Interviewer: The target is a helix-turn-helix transcriptional regulator from Lactobacillaceae: MDRRPAYSGLKGWMVANKVSQGKVAKILGTTANVVNKKLNGTGSDFRLSEARELHNELGTPMAYFFEISVPLKEQKEKVGE

The starting design is a 67-residue minibinder: SLREILRRAKFLKSPYAPGFYRLVEEDVEEIRTMSTEELIWILEAYAKAVGDEEILNFVEGAKRILQ

The predicted pose of the binder on its target:
Amino acid sequence: MDRRPAYSGLKGWMVANKVSQGKVAKILGTTANVVNKKLNGTGSDFRLSEARELHNELGTPMAYFFEISVPLKEQKEKVGE
Amino acid sequence: SLREILRRAKFLKSPYAPGFYRLVEEDVEEIRTMSTEELIWILEAYAKAVGDEEILNFVEGAKRILQ
């Protein structure tokens, strides 16, 4: 279930911008179930090409596809050690 | 060259970038086809998200040349 961190920032952006998982699925040519698994870390990651397509079609900031890669480095900076 | 820029930016070699954006051959090929401007913009977004000052400094210099 918890194979990797979820795309939490992206999910928040989608809610704020009224972008459904179904809409993402249509853009990427896949199913809402596949998109759901990508977002929640129980499926494959978004490919770079998929992230760029979403950016081009929806205006999605690319940073949301990168935020899940700042686990320990940003946590250390936040802790202030 | 573009490949040298990618290598210097640590985008493909960051120990944290693979953890977030687990790059496969398809992703590497996508990066090879991106324009320099697109790559710089994406590297900036990445560097700000992860707090990589080396990449930020590189990107700032590159943007001044392009703009």

Where do they meet?

Designer: Binder helix 2 lies against target Arg47, Leu48 and Arg52, while helix 3 covers target His55, Met62 and Phe66. All the structures and changes in binding are predictions, not measurements. Residues are the binder's unless marked as the target's.

Interviewer: Is the p.Glu26Trp variant predicted to bind more strongly?

Designer: No, it appears to bind more weakly. Glu26, on helix 2, grazes target Arg47. Tryptophan removes a potentially useful negative charge and leaves the binder without a reliable placement.

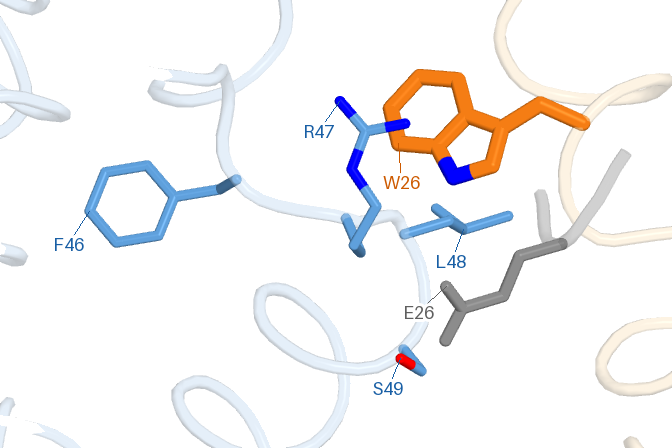
The p.Glu26Trp substitution, old side chain gray and new orange, beside target Arg47 and Leu48 in blue. The close-ups each come from a single predicted structure, whose polar contacts are dashed; the text follows the consensus of the predictions, so the two can differ.

Interviewer: Does combining p.Phe20Leu, p.Ile31Trp and p.Ala49Ile outperform the baseline?

Designer: It is predicted to underperform. Phe20 rests against target Phe65 and Phe66, Ile31 against target Leu48, and Ala49 against target Phe66. The replacements stay hydrophobic, so shape may be the problem, but their contacts are uncertain.

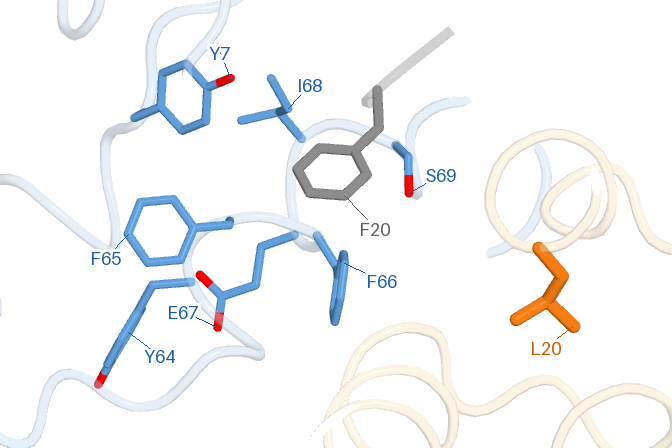
The p.Phe20Leu substitution near target Phe65 and Phe66.

Interviewer: Do p.Asp27Met, p.Tyr46Phe and p.Gly51Asn enhance binding?

Designer: Yes, predicted binding improves greatly, making this the baseline. Met27 gives up aspartate's salt bridge to target Arg47 and hydrogen bond to the target Leu48 backbone, but still touches that leucine. Phe46 keeps target Phe66 and adds target Ser69, while loop position 51 makes no lasting contact either way.

The binder also shifts: Phe20 loses its contacts, Leu23 settles against target Leu48 and Phe66, and Glu26 takes over the hydrogen bond. No single substitution can be credited.

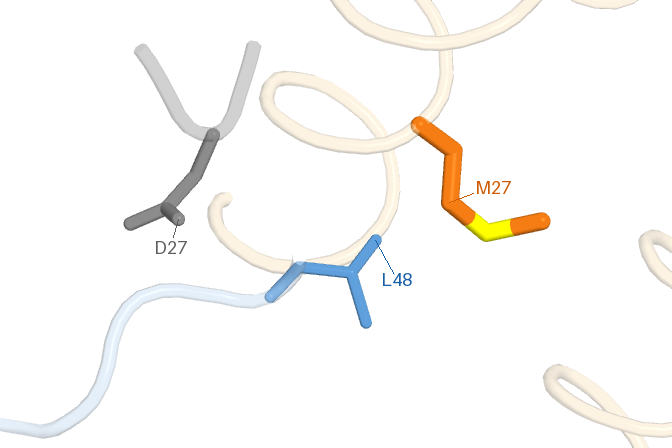
The p.Asp27Met substitution beside target Leu48.

Interviewer: Would you expect p.Glu38Lys to help engagement?

Designer: No, it should hinder it severely. Glu38, on helix 3, forms a salt bridge with target Arg52. Lysine would probably repel that arginine, though no dependable complex emerges.

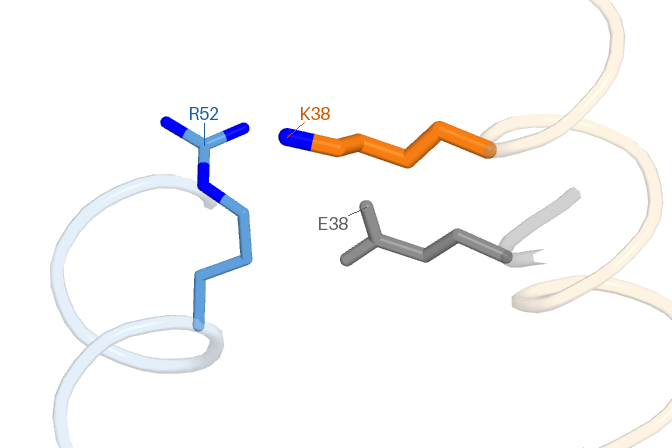
The p.Glu38Lys substitution beside target Arg52.

Interviewer: Is p.Ala45Tyr with p.Val50Asp predicted to bind more strongly?

Designer: No, much more weakly. On helix 3, Ala45 brushes target Met62 and Phe66, and Val50 brushes target Ser69. The new arrangement is unclear; tyrosine might crowd the patch, or aspartate might destabilize the helix.

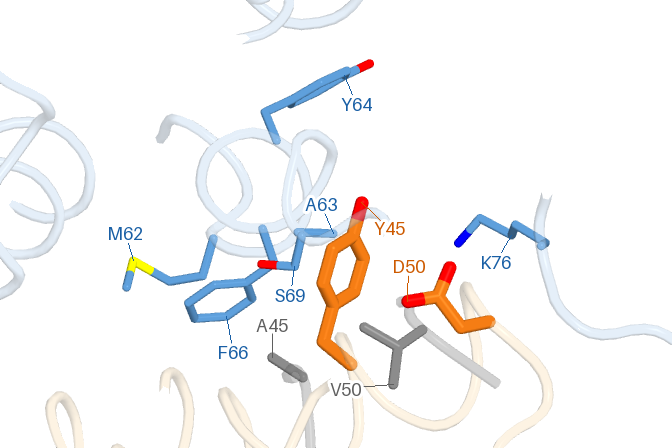
The p.Ala45Tyr and p.Val50Asp substitutions near target Met62, Phe66 and Ser69.

Interviewer: Is it fair to say that p.Arg22Trp with p.Glu30Asp outperforms the baseline?

Designer: Yes, in the prediction it does, and both carry forward. Arg22 has no stable contact by this step, whereas tryptophan lightly touches target Asp45, Phe46 and Leu48. The shorter Asp30 keeps the salt bridge to target Arg52 and hydrogen bond to the target Ser49 backbone. Positions 27 and 30 ease off target Leu48, while Glu26 gains a salt bridge to target Arg47, which may contribute.

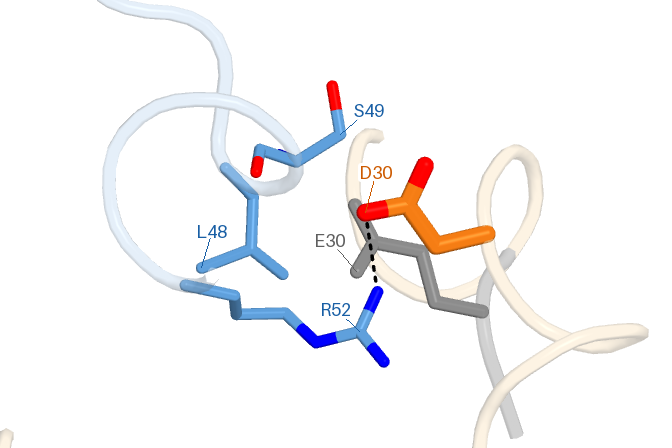
The p.Glu30Asp substitution beside target Leu48, Ser49 and Arg52.

Interviewer: Does p.Glu38Pro enhance binding?

Designer: No, it sharply reduces predicted binding, leaving no convincing placement. Like lysine, proline cannot form the salt bridge to target Arg52, and it may also distort helix 3.

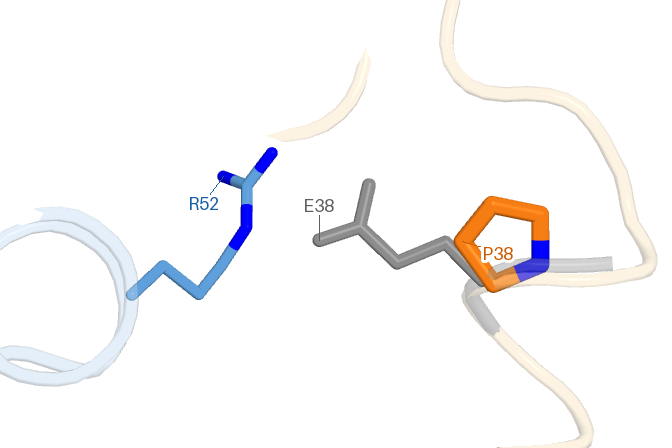
The p.Glu38Pro substitution beside target Arg52.

Interviewer: Would you expect p.Ser14Asp with p.Trp22Arg to help?

Designer: No, they should hinder engagement greatly. Ser14 sits in a loop without lasting target contact, and Trp22 only skims the surface. Those contacts don't explain so large a loss, and the variant's are uncertain.

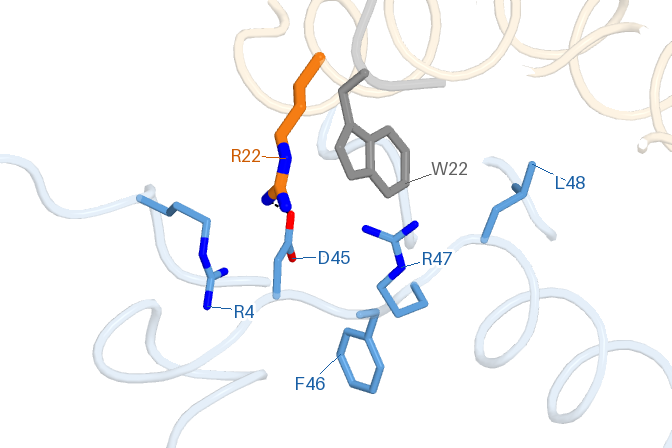
The p.Trp22Arg substitution near target Arg4, Asp45, Phe46 and Leu48.

Interviewer: Is p.Met27Ala with p.Glu29Lys predicted to bind more strongly?

Designer: No, far more weakly. On helix 2, Met27 grazes target Leu48 and Glu29 grazes target Arg47. Lost hydrophobic bulk or charge repulsion could matter, but there is no trustworthy arrangement to inspect.

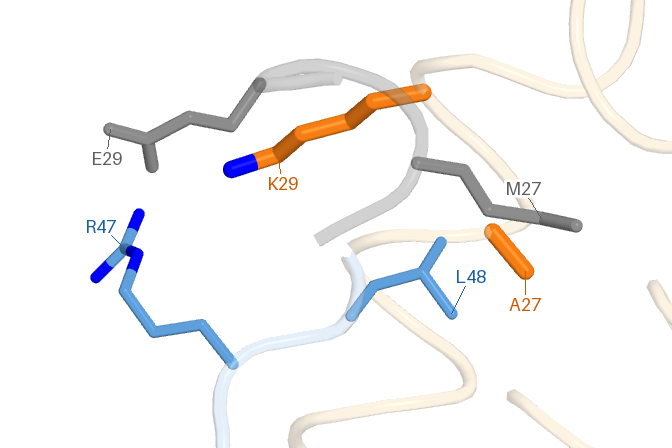
The p.Met27Ala and p.Glu29Lys substitutions beside target Arg47 and Leu48.

Interviewer: Does combining p.Glu29Lys, p.Trp41Glu and p.Ala49Ser outperform the baseline?

Designer: It is predicted to underperform. Lys29 puts positive charge near target Arg47. Trp41 covers target His55 and Met62, whereas glutamate only just reaches the histidine. Ser49 keeps target Ala63 but loses target Phe66 and a backbone hydrogen bond to target Lys78. Ile42 gains contact with target Met62, apparently too little to compensate.

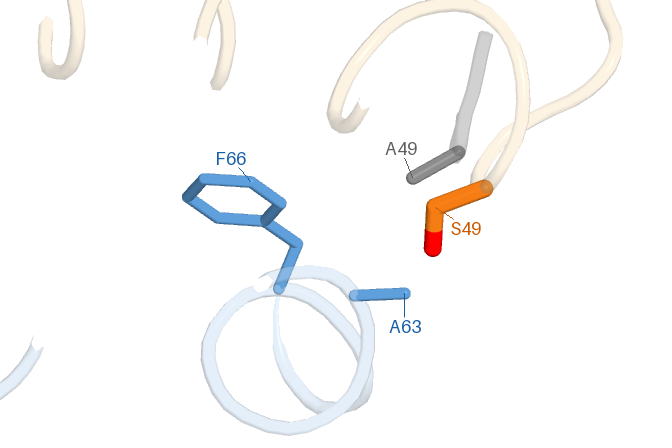
The p.Ala49Ser substitution near target Ala63 and Phe66.

Interviewer: Does p.Ala45Val enhance binding?

Designer: Yes, it enhances predicted binding and joins the baseline. Alanine hardly reaches target Phe66, while valine nestles against target Met62, Ala63 and Phe66. Its two extra methyl groups probably fill spare hydrophobic space. Ile42 also gains target Leu48 and Phe66, although Ala49 loses target Ala63.

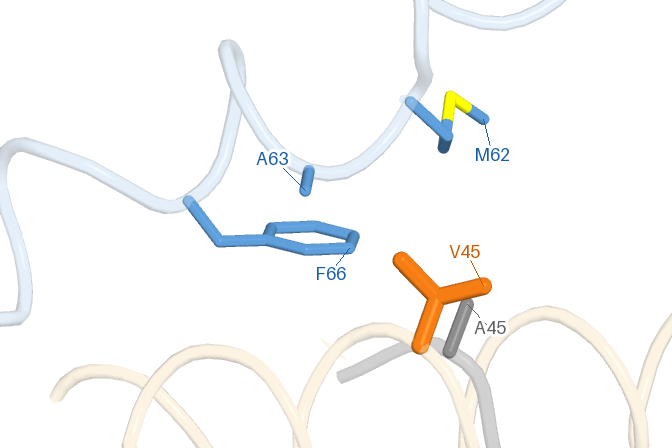
The p.Ala45Val substitution beside target Met62, Ala63 and Phe66.

Interviewer: Would you expect p.Leu23Tyr with p.Ala49Leu to help?

Designer: No, they should hinder engagement badly. Leu23 fits against target Leu48 and Phe66, and Ala49 makes the backbone hydrogen bond to target Lys78. Either larger side chain might crowd the interface, though the variant's position is unresolved.

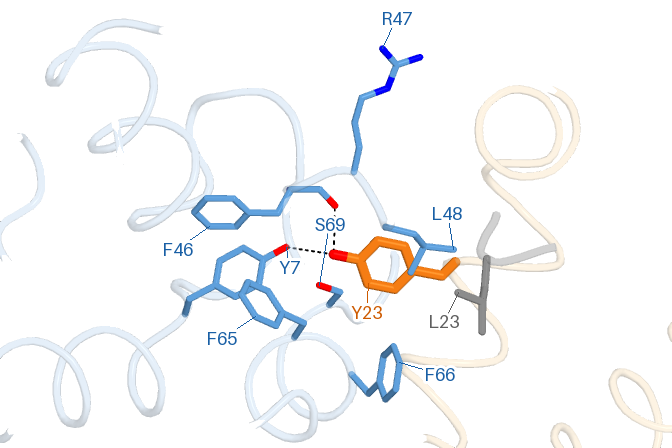
The p.Leu23Tyr substitution near target Leu48 and Phe66.

Interviewer: Is p.Thr33Gly with p.Ile42Ala predicted to bind more strongly?

Designer: No, much more weakly, with no clear docking position. Thr33 hydrogen-bonds to target Arg52, and Ile42 contacts target Leu48, Arg52, Met62 and Phe66. Glycine may loosen helix 2, while alanine probably leaves a central cavity.

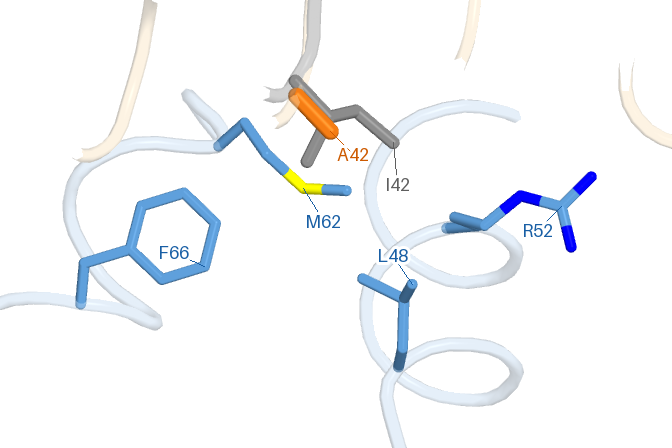
The p.Ile42Ala substitution among target Leu48, Arg52, Met62 and Phe66.

Interviewer: Does p.Met34Leu with p.Trp41Glu outperform the baseline?

Designer: It is predicted to fall far short. Met34, in a loop, lies against target Leu48 and Arg52, where branched leucine may fit less well. Glutamate again removes the broad ring covering target His55 and Met62. The new contacts are uncertain, and either substitution could be responsible.

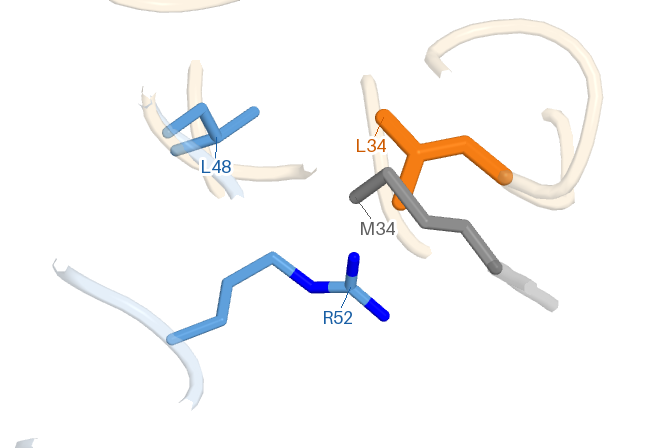
The p.Met34Leu substitution beside target Leu48 and Arg52.

Interviewer: Does p.Ile42Tyr enhance binding?

Designer: No, it greatly reduces predicted binding, and the binder cannot be placed reliably. The space isoleucine fills among target Leu48, Arg52, Met62 and Phe66 is probably too tight for a ring with a polar hydroxyl.

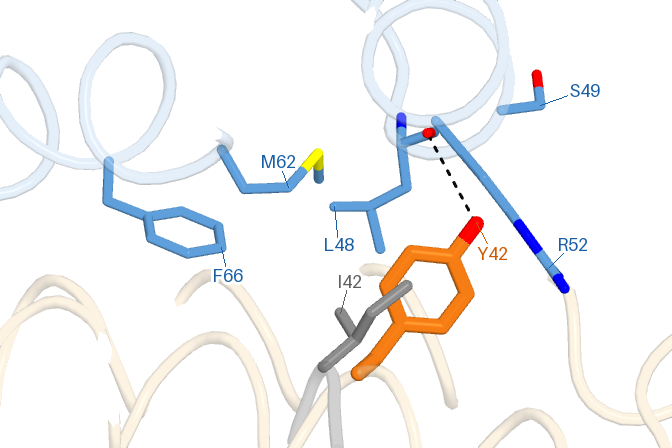
The p.Ile42Tyr substitution among target Leu48, Arg52, Met62 and Phe66.

Interviewer: Would you expect p.Asp30Glu, p.Leu39Ile and p.Val45Glu to help?

Designer: No, this step should hinder engagement severely. Glu30 retains aspartate's polar contacts and regains target Leu48, while position 39 has no persistent contact either way. Glu45 keeps target Met62 but loses target Ala63 and Phe66, and Ile42 loses that phenylalanine too. Charge on the hydrophobic patch is a plausible cause, though not an isolated one.

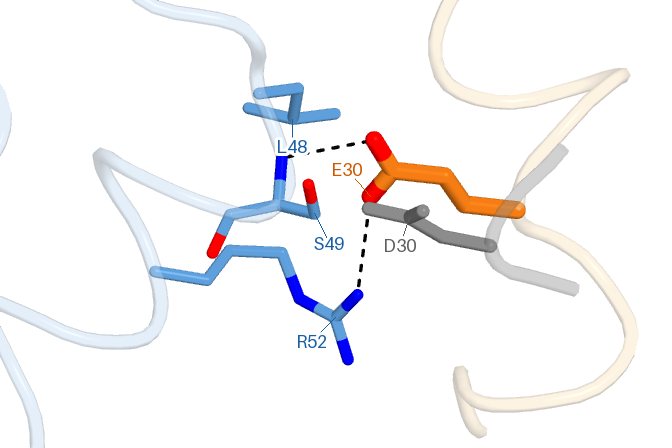
The p.Asp30Glu substitution beside target Leu48, Ser49 and Arg52.

Interviewer: Which design comes out best?

Designer: The one carrying p.Arg22Trp, p.Asp27Met, p.Glu30Asp, p.Ala45Val, p.Tyr46Phe and p.Gly51Asn. Its interface is confidently modelled, and it is predicted to bind far better than the start.

Its sequence is: SLREILRRAKFLKSPYAPGFYWLVEEMVEDIRTMSTEELIWILEVFAKAVNDEEILNFVEGAKRILQ

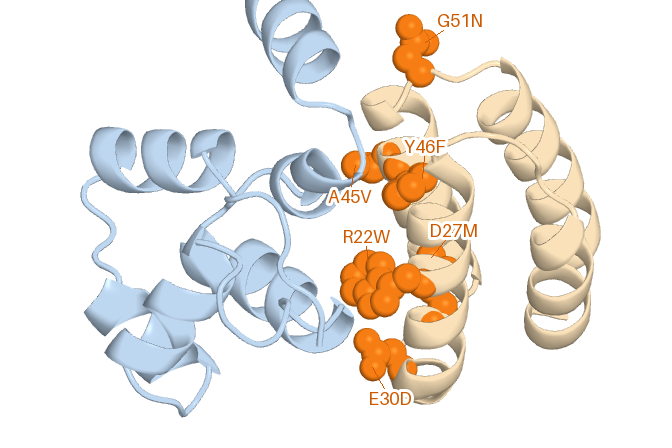
The final complex, with the target pale blue, the binder pale orange and the substituted side chains as orange spheres.

Interviewer: What does this target want from a binder?

Designer: The predictions favor a closely fitted hydrophobic centre, with aliphatic Leu23, Ile42 and Val45 covering the patch formed by target Leu48, Met62 and Phe66. Flexible Met34 and aromatic Trp41 and Phe46 surround it, and Tyr16 and Val50 extend the contact to target Val70. They also favor acids facing the arginines: Glu26 for target Arg47, and Asp30 and Glu38 for target Arg52, supported by hydrogen bonds from Thr33.

They argue against tryptophan at 26, tyrosine at 42 and losing the acid at 38. Less certainly, since those substitutions come in combinations, they discourage lysine at 29, shrinking 41 or 42, enlarging 23 or 49, and placing a charge or a large ring at 45.